# Side-chain swaps in a minibinder against an S-adenosyl methyltransferase

The target was an S-adenosyl methyltransferase from Actinomycetes.

Target sequence: MWNYWVGGKDYYEIDKQVGDQVAAAYPGVGDVARHSRAALGRVVRHLAEAEGVRQFLDVGTGLPTHDNTHEVAQRIAPETRVVYVDNDPLVLVHARALLVGRPEGRTDYVECDVRDPERILAEAARTLDFAAPVGLIMFGIMGNVVDDAEATAIVRRLVDALAPGSFLALNDGTGSVDRKAREEAVKIAVEQGSTPYVDRSPEELAGFFEGLELLEPGIVPTSRWRPDPSPFGPPPEVDAACGVGRKP

Starting binder sequence: GKREALKKILAKFQALDKALAKSVKQAIKNGAKLKKIMAFHDMFYVSTELVERMEEVLEKGLEVTQEFLDALIEVYTYIVKRRAKVLAMSDSNN

Modelled complex:
Amino acid sequence: MWNYWVGGKDYYEIDKQVGDQVAAAYPGVGDVARHSRAALGRVVRHLAEAEGVRQFLDVGTGLPTHDNTHEVAQRIAPETRVVYVDNDPLVLVHARALLVGRPEGRTDYVECDVRDPERILAEAARTLDFAAPVGLIMFGIMGNVVDDAEATAIVRRLVDALAPGSFLALNDGTGSVDRKAREEAVKIAVEQGSTPYVDRSPEELAGFFEGLELLEPGIVPTSRWRPDPSPFGPPPEVDAACGVGRKP
Amino acid sequence: GKREALKKILAKFQALDKALAKSVKQAIKNGAKLKKIMAFHDMFYVSTELVERMEEVLEKGLEVTQEFLDALIEVYTYIVKRRAKVLAMSDSNN
């Protein structure tokens, strides 16, 4: 779903037809998905290269695609450990089949709901050492936690478990239109059997970073979090925001 | 041997991949809810990726391990069950 908008090299007619269905229901989602995946790569590269992070906990990024967290991080430092967390059994069985036979058993998948941070931490501890810095990646997942108090509690619990020098990287939909109209659209999607997703303003997203030191440029449109240089000027904004915070 | 087993698993996945492609197209034509369409498409994506991986292993003469075969069988079995469940879902748009 998100994967086919982020620029796999192969275009498939079926993938286009499905993408058109999603875009009709959620205009602009393709741009958000594409820029969110690109930003994930830039964030992971920065944390691995510039900050020396050698462990990542990646919550809810979905089916493996191009330039996954472990691929980016392990290309820079092959010893890097990555734990993916997802509650979809399809993601897990697929990942196991793709990871079989790799020379380093440093990438693992944990079947767990984002709403159960205690289990996430317990399962991840089999691969990660929480006494050393961890890059906590939460891209495109917190909108599925509709209740703001619950969302805040989840993020705070995960961050509380991290060692000083760890990072939180978070990216979610912000929406640029009437919030009431968007709330009604989410309600309709739920009634039609879709998973609910809540956009949050950059100010609301900033609440997840309480107690952390935001890296420059702070919380910005996802396309504009430390973009690669371009002769065509700054990238267009998208309806998502990204921030990265250091735990002191 | 294990290479012959892989060729048999590949054939099963190719048939499943084709069935999944049809399921996606039919769900779109029927006006099914987005959830149902996406469920078929996610399974289709996985089956296509694994077909490509198995073709690569065979073409390049890479080692076929029992661990790889066992993982592929697990995925195949899971997708067959999940597809059956999704097919049984009513189209609430109807």

All structures and binding outcomes described here were computed, and none was measured.

Trial 1. I28A, in the binder's first helix, ranked lower than the starting design, which remained the reference. Ile28 had packed against the target's Gln17 and Gln21, whereas alanine only grazed Gln21. A methyl group was probably too short to cover these side chains.

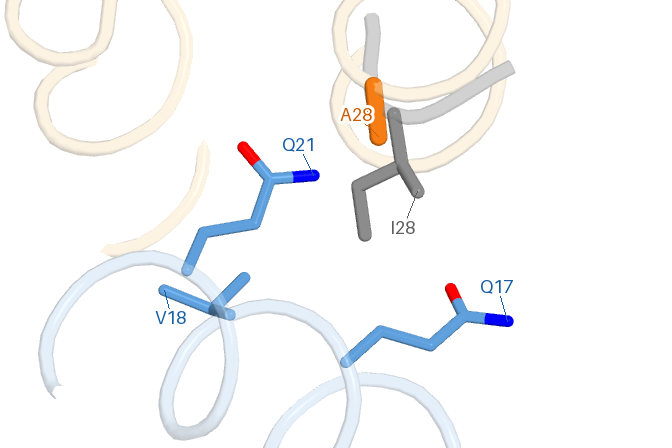
I28A beside target Gln17, Val18 and Gln21, with the old side chain gray, the new one orange and target residues blue. Here and below, any dashes link polar atoms that lie close in one sampled model; the text counts only contacts that most of the models share.

Trial 2. V75I, in the third helix, was predicted to be deleterious and was dropped. Isoleucine kept valine's contact with target Val93 and also reached His94, but binder Leu50 lost its packing against target Ala97. The extra carbon may have crowded an already filled space.

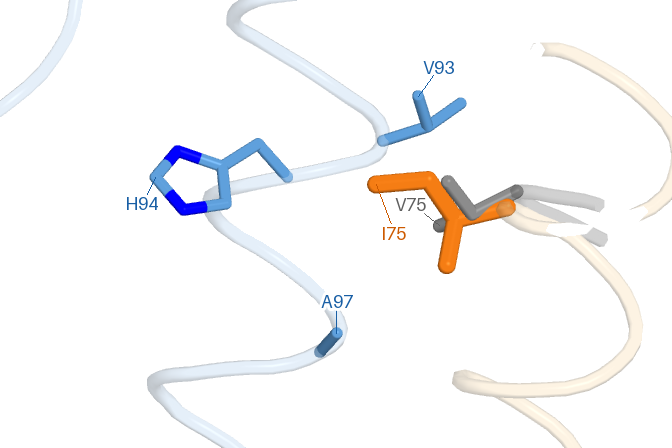
V75I with target Val93, His94 and Ala97.

Trial 3. K33L, in the loop between the first two helices, ranked better and became the reference. Lysine had hydrogen-bonded to the backbone of target Glu191 and rested against Gln192. Leucine kept only the Gln192 contact, suggesting that compact, nonpolar packing was worth more here than a hydrogen bond from a flexible side chain.

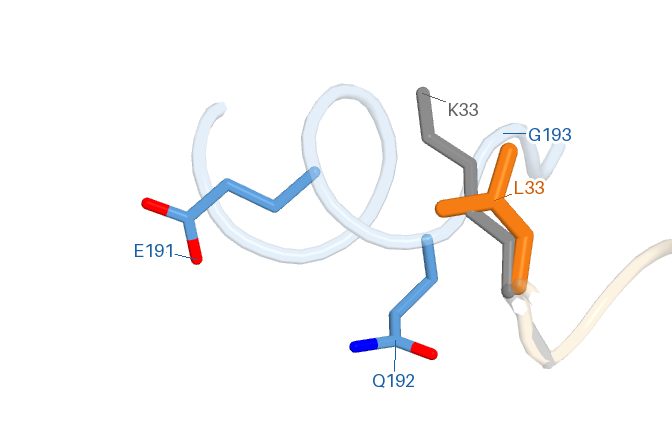
K33L with target Glu191, Gln192 and Gly193.

Trial 4. A21E, in the first helix, ranked worse, so the reference was unchanged. Alanine had brushed target Ile14, while glutamate made no persistent contact with the target. A carboxylate is a poor partner for isoleucine, although so light a contact offered only a weak explanation.

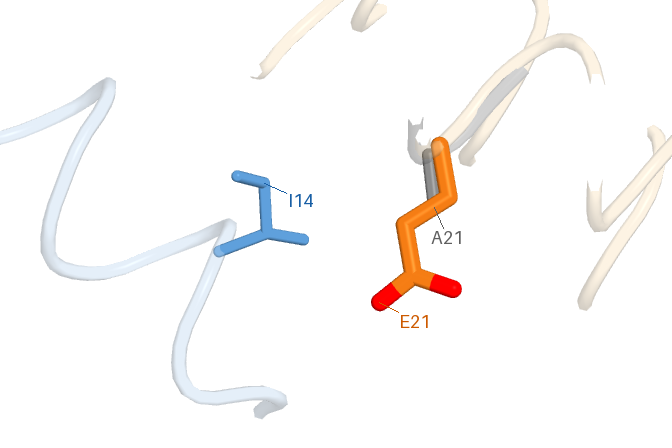
A21E near target Ile14.

Trial 5. L20N, also in the first helix, was predicted to be strongly deleterious and was discarded. Neither residue held a contact with the target, yet binder Leu34 lost target Tyr26 and binder Glu49 lost target His94. Leucine may have supported the binder's fold, which a polar residue less suited to helices could have disturbed.

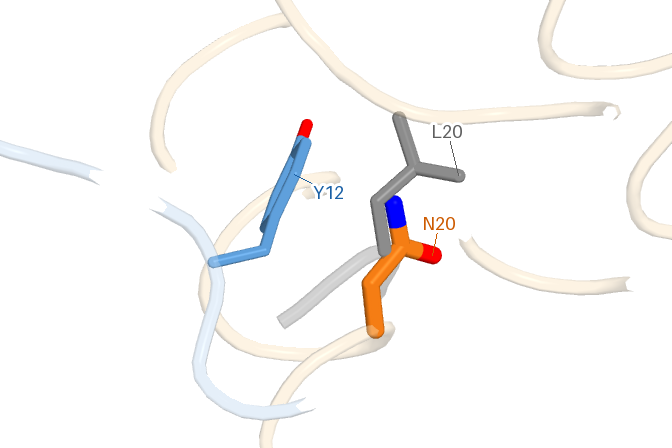
L20N with target Tyr12.

Trial 6. D17K/L33Y/H41M/D42Q ranked far below the reference and was not kept. Position 17, in the first helix, stayed off the target, and Tyr33 packed against target Gln192 as leucine had. In the second helix, Met41 kept target Val18 and added Ile14 but gave up histidine's hydrogen bond to Asp15. Gln42 still touched target Leu63 and removed a negative charge near Asp88. Elsewhere, binder Lys25 lost target Ile14, and Leu34 and Ile37 lost target Gln21. Leaving Asp15 without its partner was a plausible cost, but no single swap could be blamed.

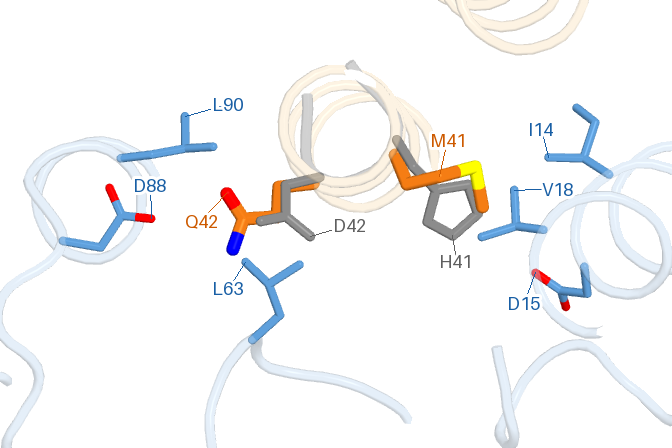
H41M/D42Q with target Ile14, Asp15, Val18, Leu63, Asp88 and Leu90.

Trial 7. D42M/Y45W/V46T/L50T, all in the second helix, ranked worse and was set aside. Met42 left target Leu63 and only skimmed Leu90. Trp45 reached target Thr65 and His94 but lost tyrosine's contact with Trp2 and its hydrogen bond to the Pro64 backbone. Thr46 no longer met Leu63, and Thr50 merely grazed His94, where leucine had covered His94, Ala97 and Leu98. Binder Lys35 gained packing and a hydrogen bond at target Gln192. Polar threonines probably suited this largely hydrophobic patch poorly, though neither was tested alone.

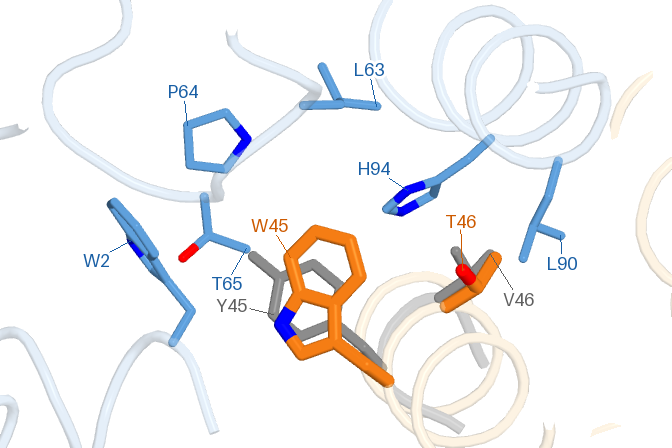
Y45W/V46T with target Trp2, Leu63, Pro64, Thr65, Leu90 and His94.

Trial 8. K12Q/D17N/A21E/L62E was predicted to be beneficial, and the whole set entered the reference. Positions 12, 17 and 21 lay in the first helix and position 62 in a loop, and none of the new side chains held a contact with the target. Binder Lys35 gained a hydrogen bond to the backbone of target Gln192, while Ile37 lost target Gln21. These shifts did not clearly explain the gain. A21E had ranked worse alone, so its companions apparently offset or altered its effect.

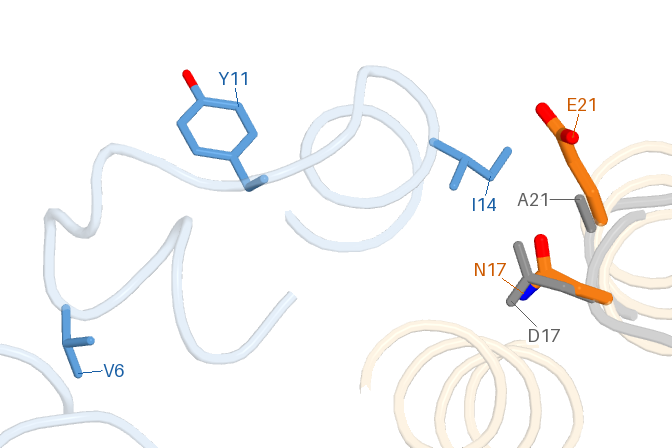
D17N/A21E with target Val6, Tyr11 and Ile14.

Trial 9. E49Q, in the second helix, was predicted to be neutral and was not adopted. Glutamine lay against target His94 just as glutamate had, so charge seemed unimportant at this side-chain length. Binder Leu34 gained contact with target Gln192, Lys35 now bonded to that residue backbone to backbone, and Met38 lost target Met1.

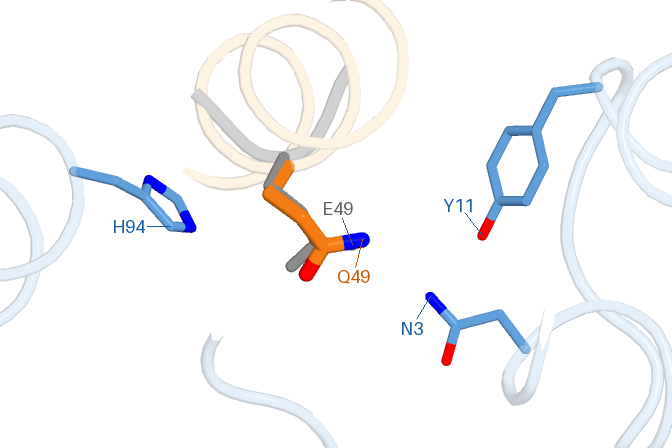
E49Q with target Asn3, Tyr11 and His94.

Trial 10. E49D ranked higher and gave the next reference. Aspartate kept the packing against target His94 and added a hydrogen bond to it, although binder Lys35 lost the bond it had gained in trial 8. Being a methylene shorter than glutamate or glutamine, aspartate probably placed its carboxylate at a better distance from the histidine ring.

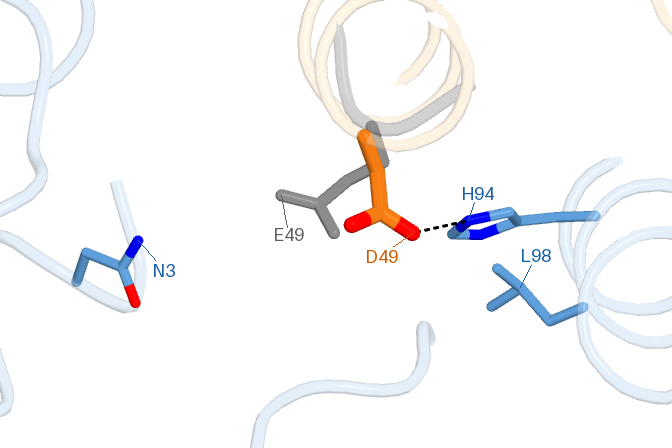
E49D with target Asn3, His94 and Leu98.

Trial 11. L33E/K35S/I37V/D42F, spanning the first connecting loop and the second helix, ranked far worse and was rejected. Glu33 lost leucine's contact with target Gln192, and Ser35 lost both the backbone hydrogen bond to Gln192 and the packing against Gly193. Val37 still met target Val18. Phe42 kept target Leu63 and added Leu90 and Val91, and binder Arg53 reached target Leu98. However, binder Ile28 lost target Gln17 and Gln21, and Met38 lost Met1. Loosening one end of the interface probably outweighed the added packing, though the swaps' individual effects were unresolved.

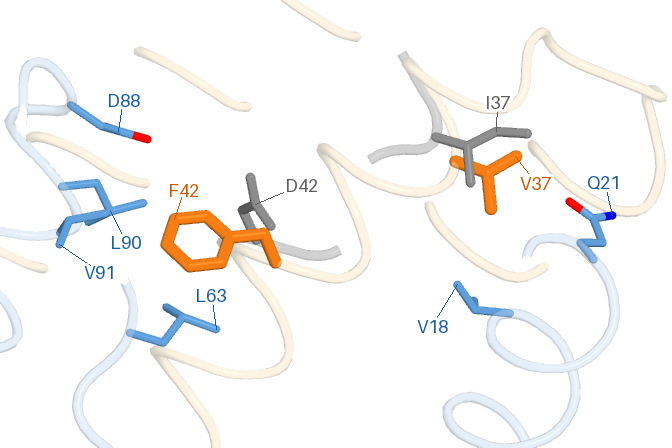
I37V/D42F with target Val18, Gln21, Leu63, Asp88, Leu90 and Val91.

Trial 12. E52R, in the second helix, ranked level with the reference, which stayed in place. Glutamate had hydrogen-bonded to target Tyr12, whereas arginine just brushed Asp10. That bond seemed dispensable, or perhaps the positive charge near Asp10 made up for it.

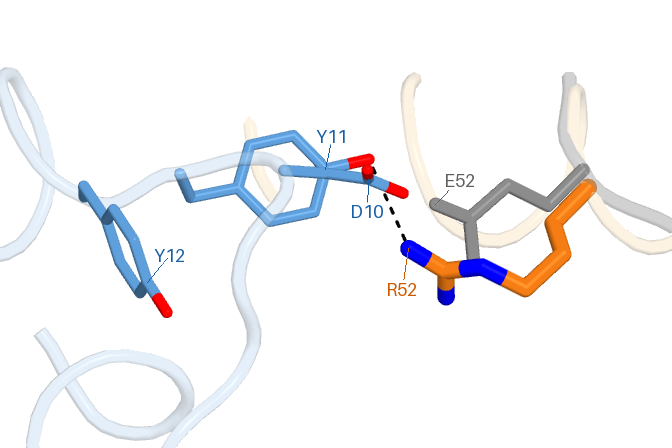
E52R with target Asp10, Tyr11 and Tyr12.

Trial 13. E67A, in the third helix, was predicted to be neutral and was not carried forward. Glutamate had packed against target Val100, which alanine scarcely reached. A charged side chain resting on a valine had probably contributed little.

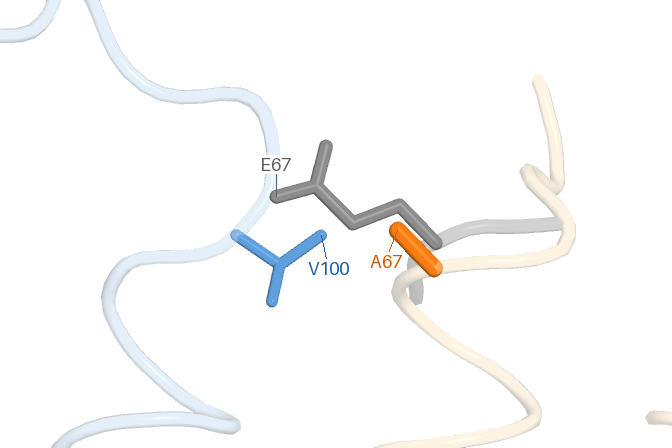
E67A beside target Val100.

Trial 14. A11K, in the first helix, left the ranking essentially unchanged, and alanine was retained. Neither side chain held a contact with the target, and lysine, which suits helices well, was presumably accommodated in solvent.

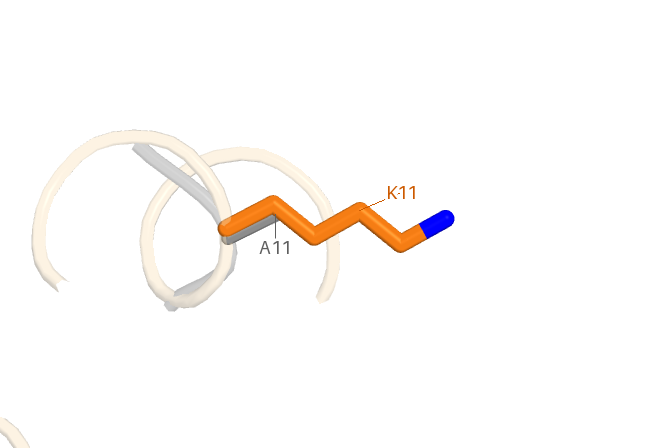
A11K, with no target residue close enough to be drawn.

Trial 15. N93R, in the binder's C-terminal tail, ranked about the same and was not adopted. Asparagine had lightly touched target Val190 and Glu191, while arginine made no lasting contact. Binder Met38 and His41 lost target Met1, and His41 gained Trp2. The tail appeared to add little to predicted binding.

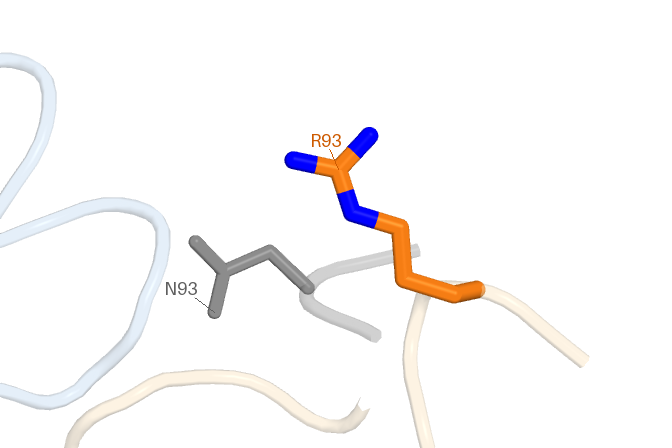
N93R, with the old binder laid onto the new pose and no target residue close enough to be drawn.

The best design was the reference from trial 10, carrying K12Q/D17N/A21E/K33L/E49D/L62E. It ranked far higher than the starting design, and its interface was predicted with confidence.

Final binder sequence: GKREALKKILAQFQALNKALEKSVKQAIKNGALLKKIMAFHDMFYVSTDLVERMEEVLEKGEEVTQEFLDALIEVYTYIVKRRAKVLAMSDSNN

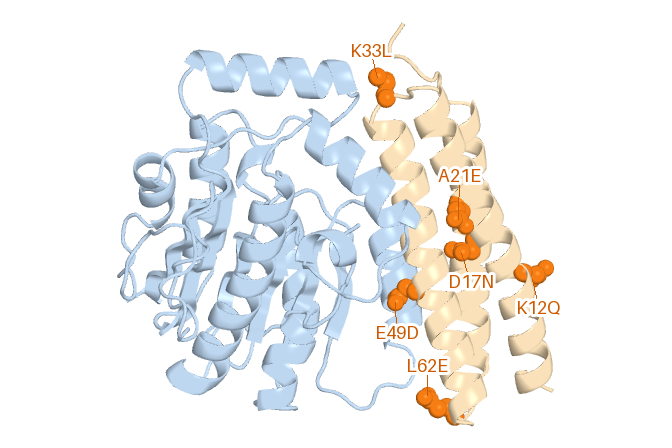
The whole final complex, with the target pale blue, the binder pale orange and side chains that differ from the start as orange spheres.

Against this target, the predictions favored well-fitted nonpolar side chains on two patches. The target helix bearing Ile14, Val18 and Gln21 was covered by binder Val24, Ile28, Leu34, Ile37 and Phe44, with position 28 needing more bulk than alanine. The patch formed by target Leu63, Leu90, Val93, Ala97 and Leu98 was covered by binder Val46, Leu50, Val75, Tyr78 and Ile79, with valine preferred to isoleucine at 75. Beside target Gln192, leucine at binder position 33 ranked above lysine.

Among polar contacts, the clearest predicted preference was for a short aspartate at binder position 49, facing target His94. The final model also kept hydrogen bonds from binder His41 to Asp15, Tyr45 to the Pro64 backbone and Lys35 to the Gln192 backbone, plus salt bridges from binder Glu74 to Arg96 and Arg82 to Asp88, though none was tested in isolation. Binder positions 11, 52, 67 and 93 tolerated the swaps tried.

The predictions argued against asparagine in place of binder Leu20, even though it lay off the interface. They also disfavored combinations that put threonines on the hydrophobic patch or pulled the binder away from target Gln192. Binder Asp42 remained close to the like-charged target Asp88, but it was only ever replaced within combinations that ranked lower, so its best side chain was left unsettled.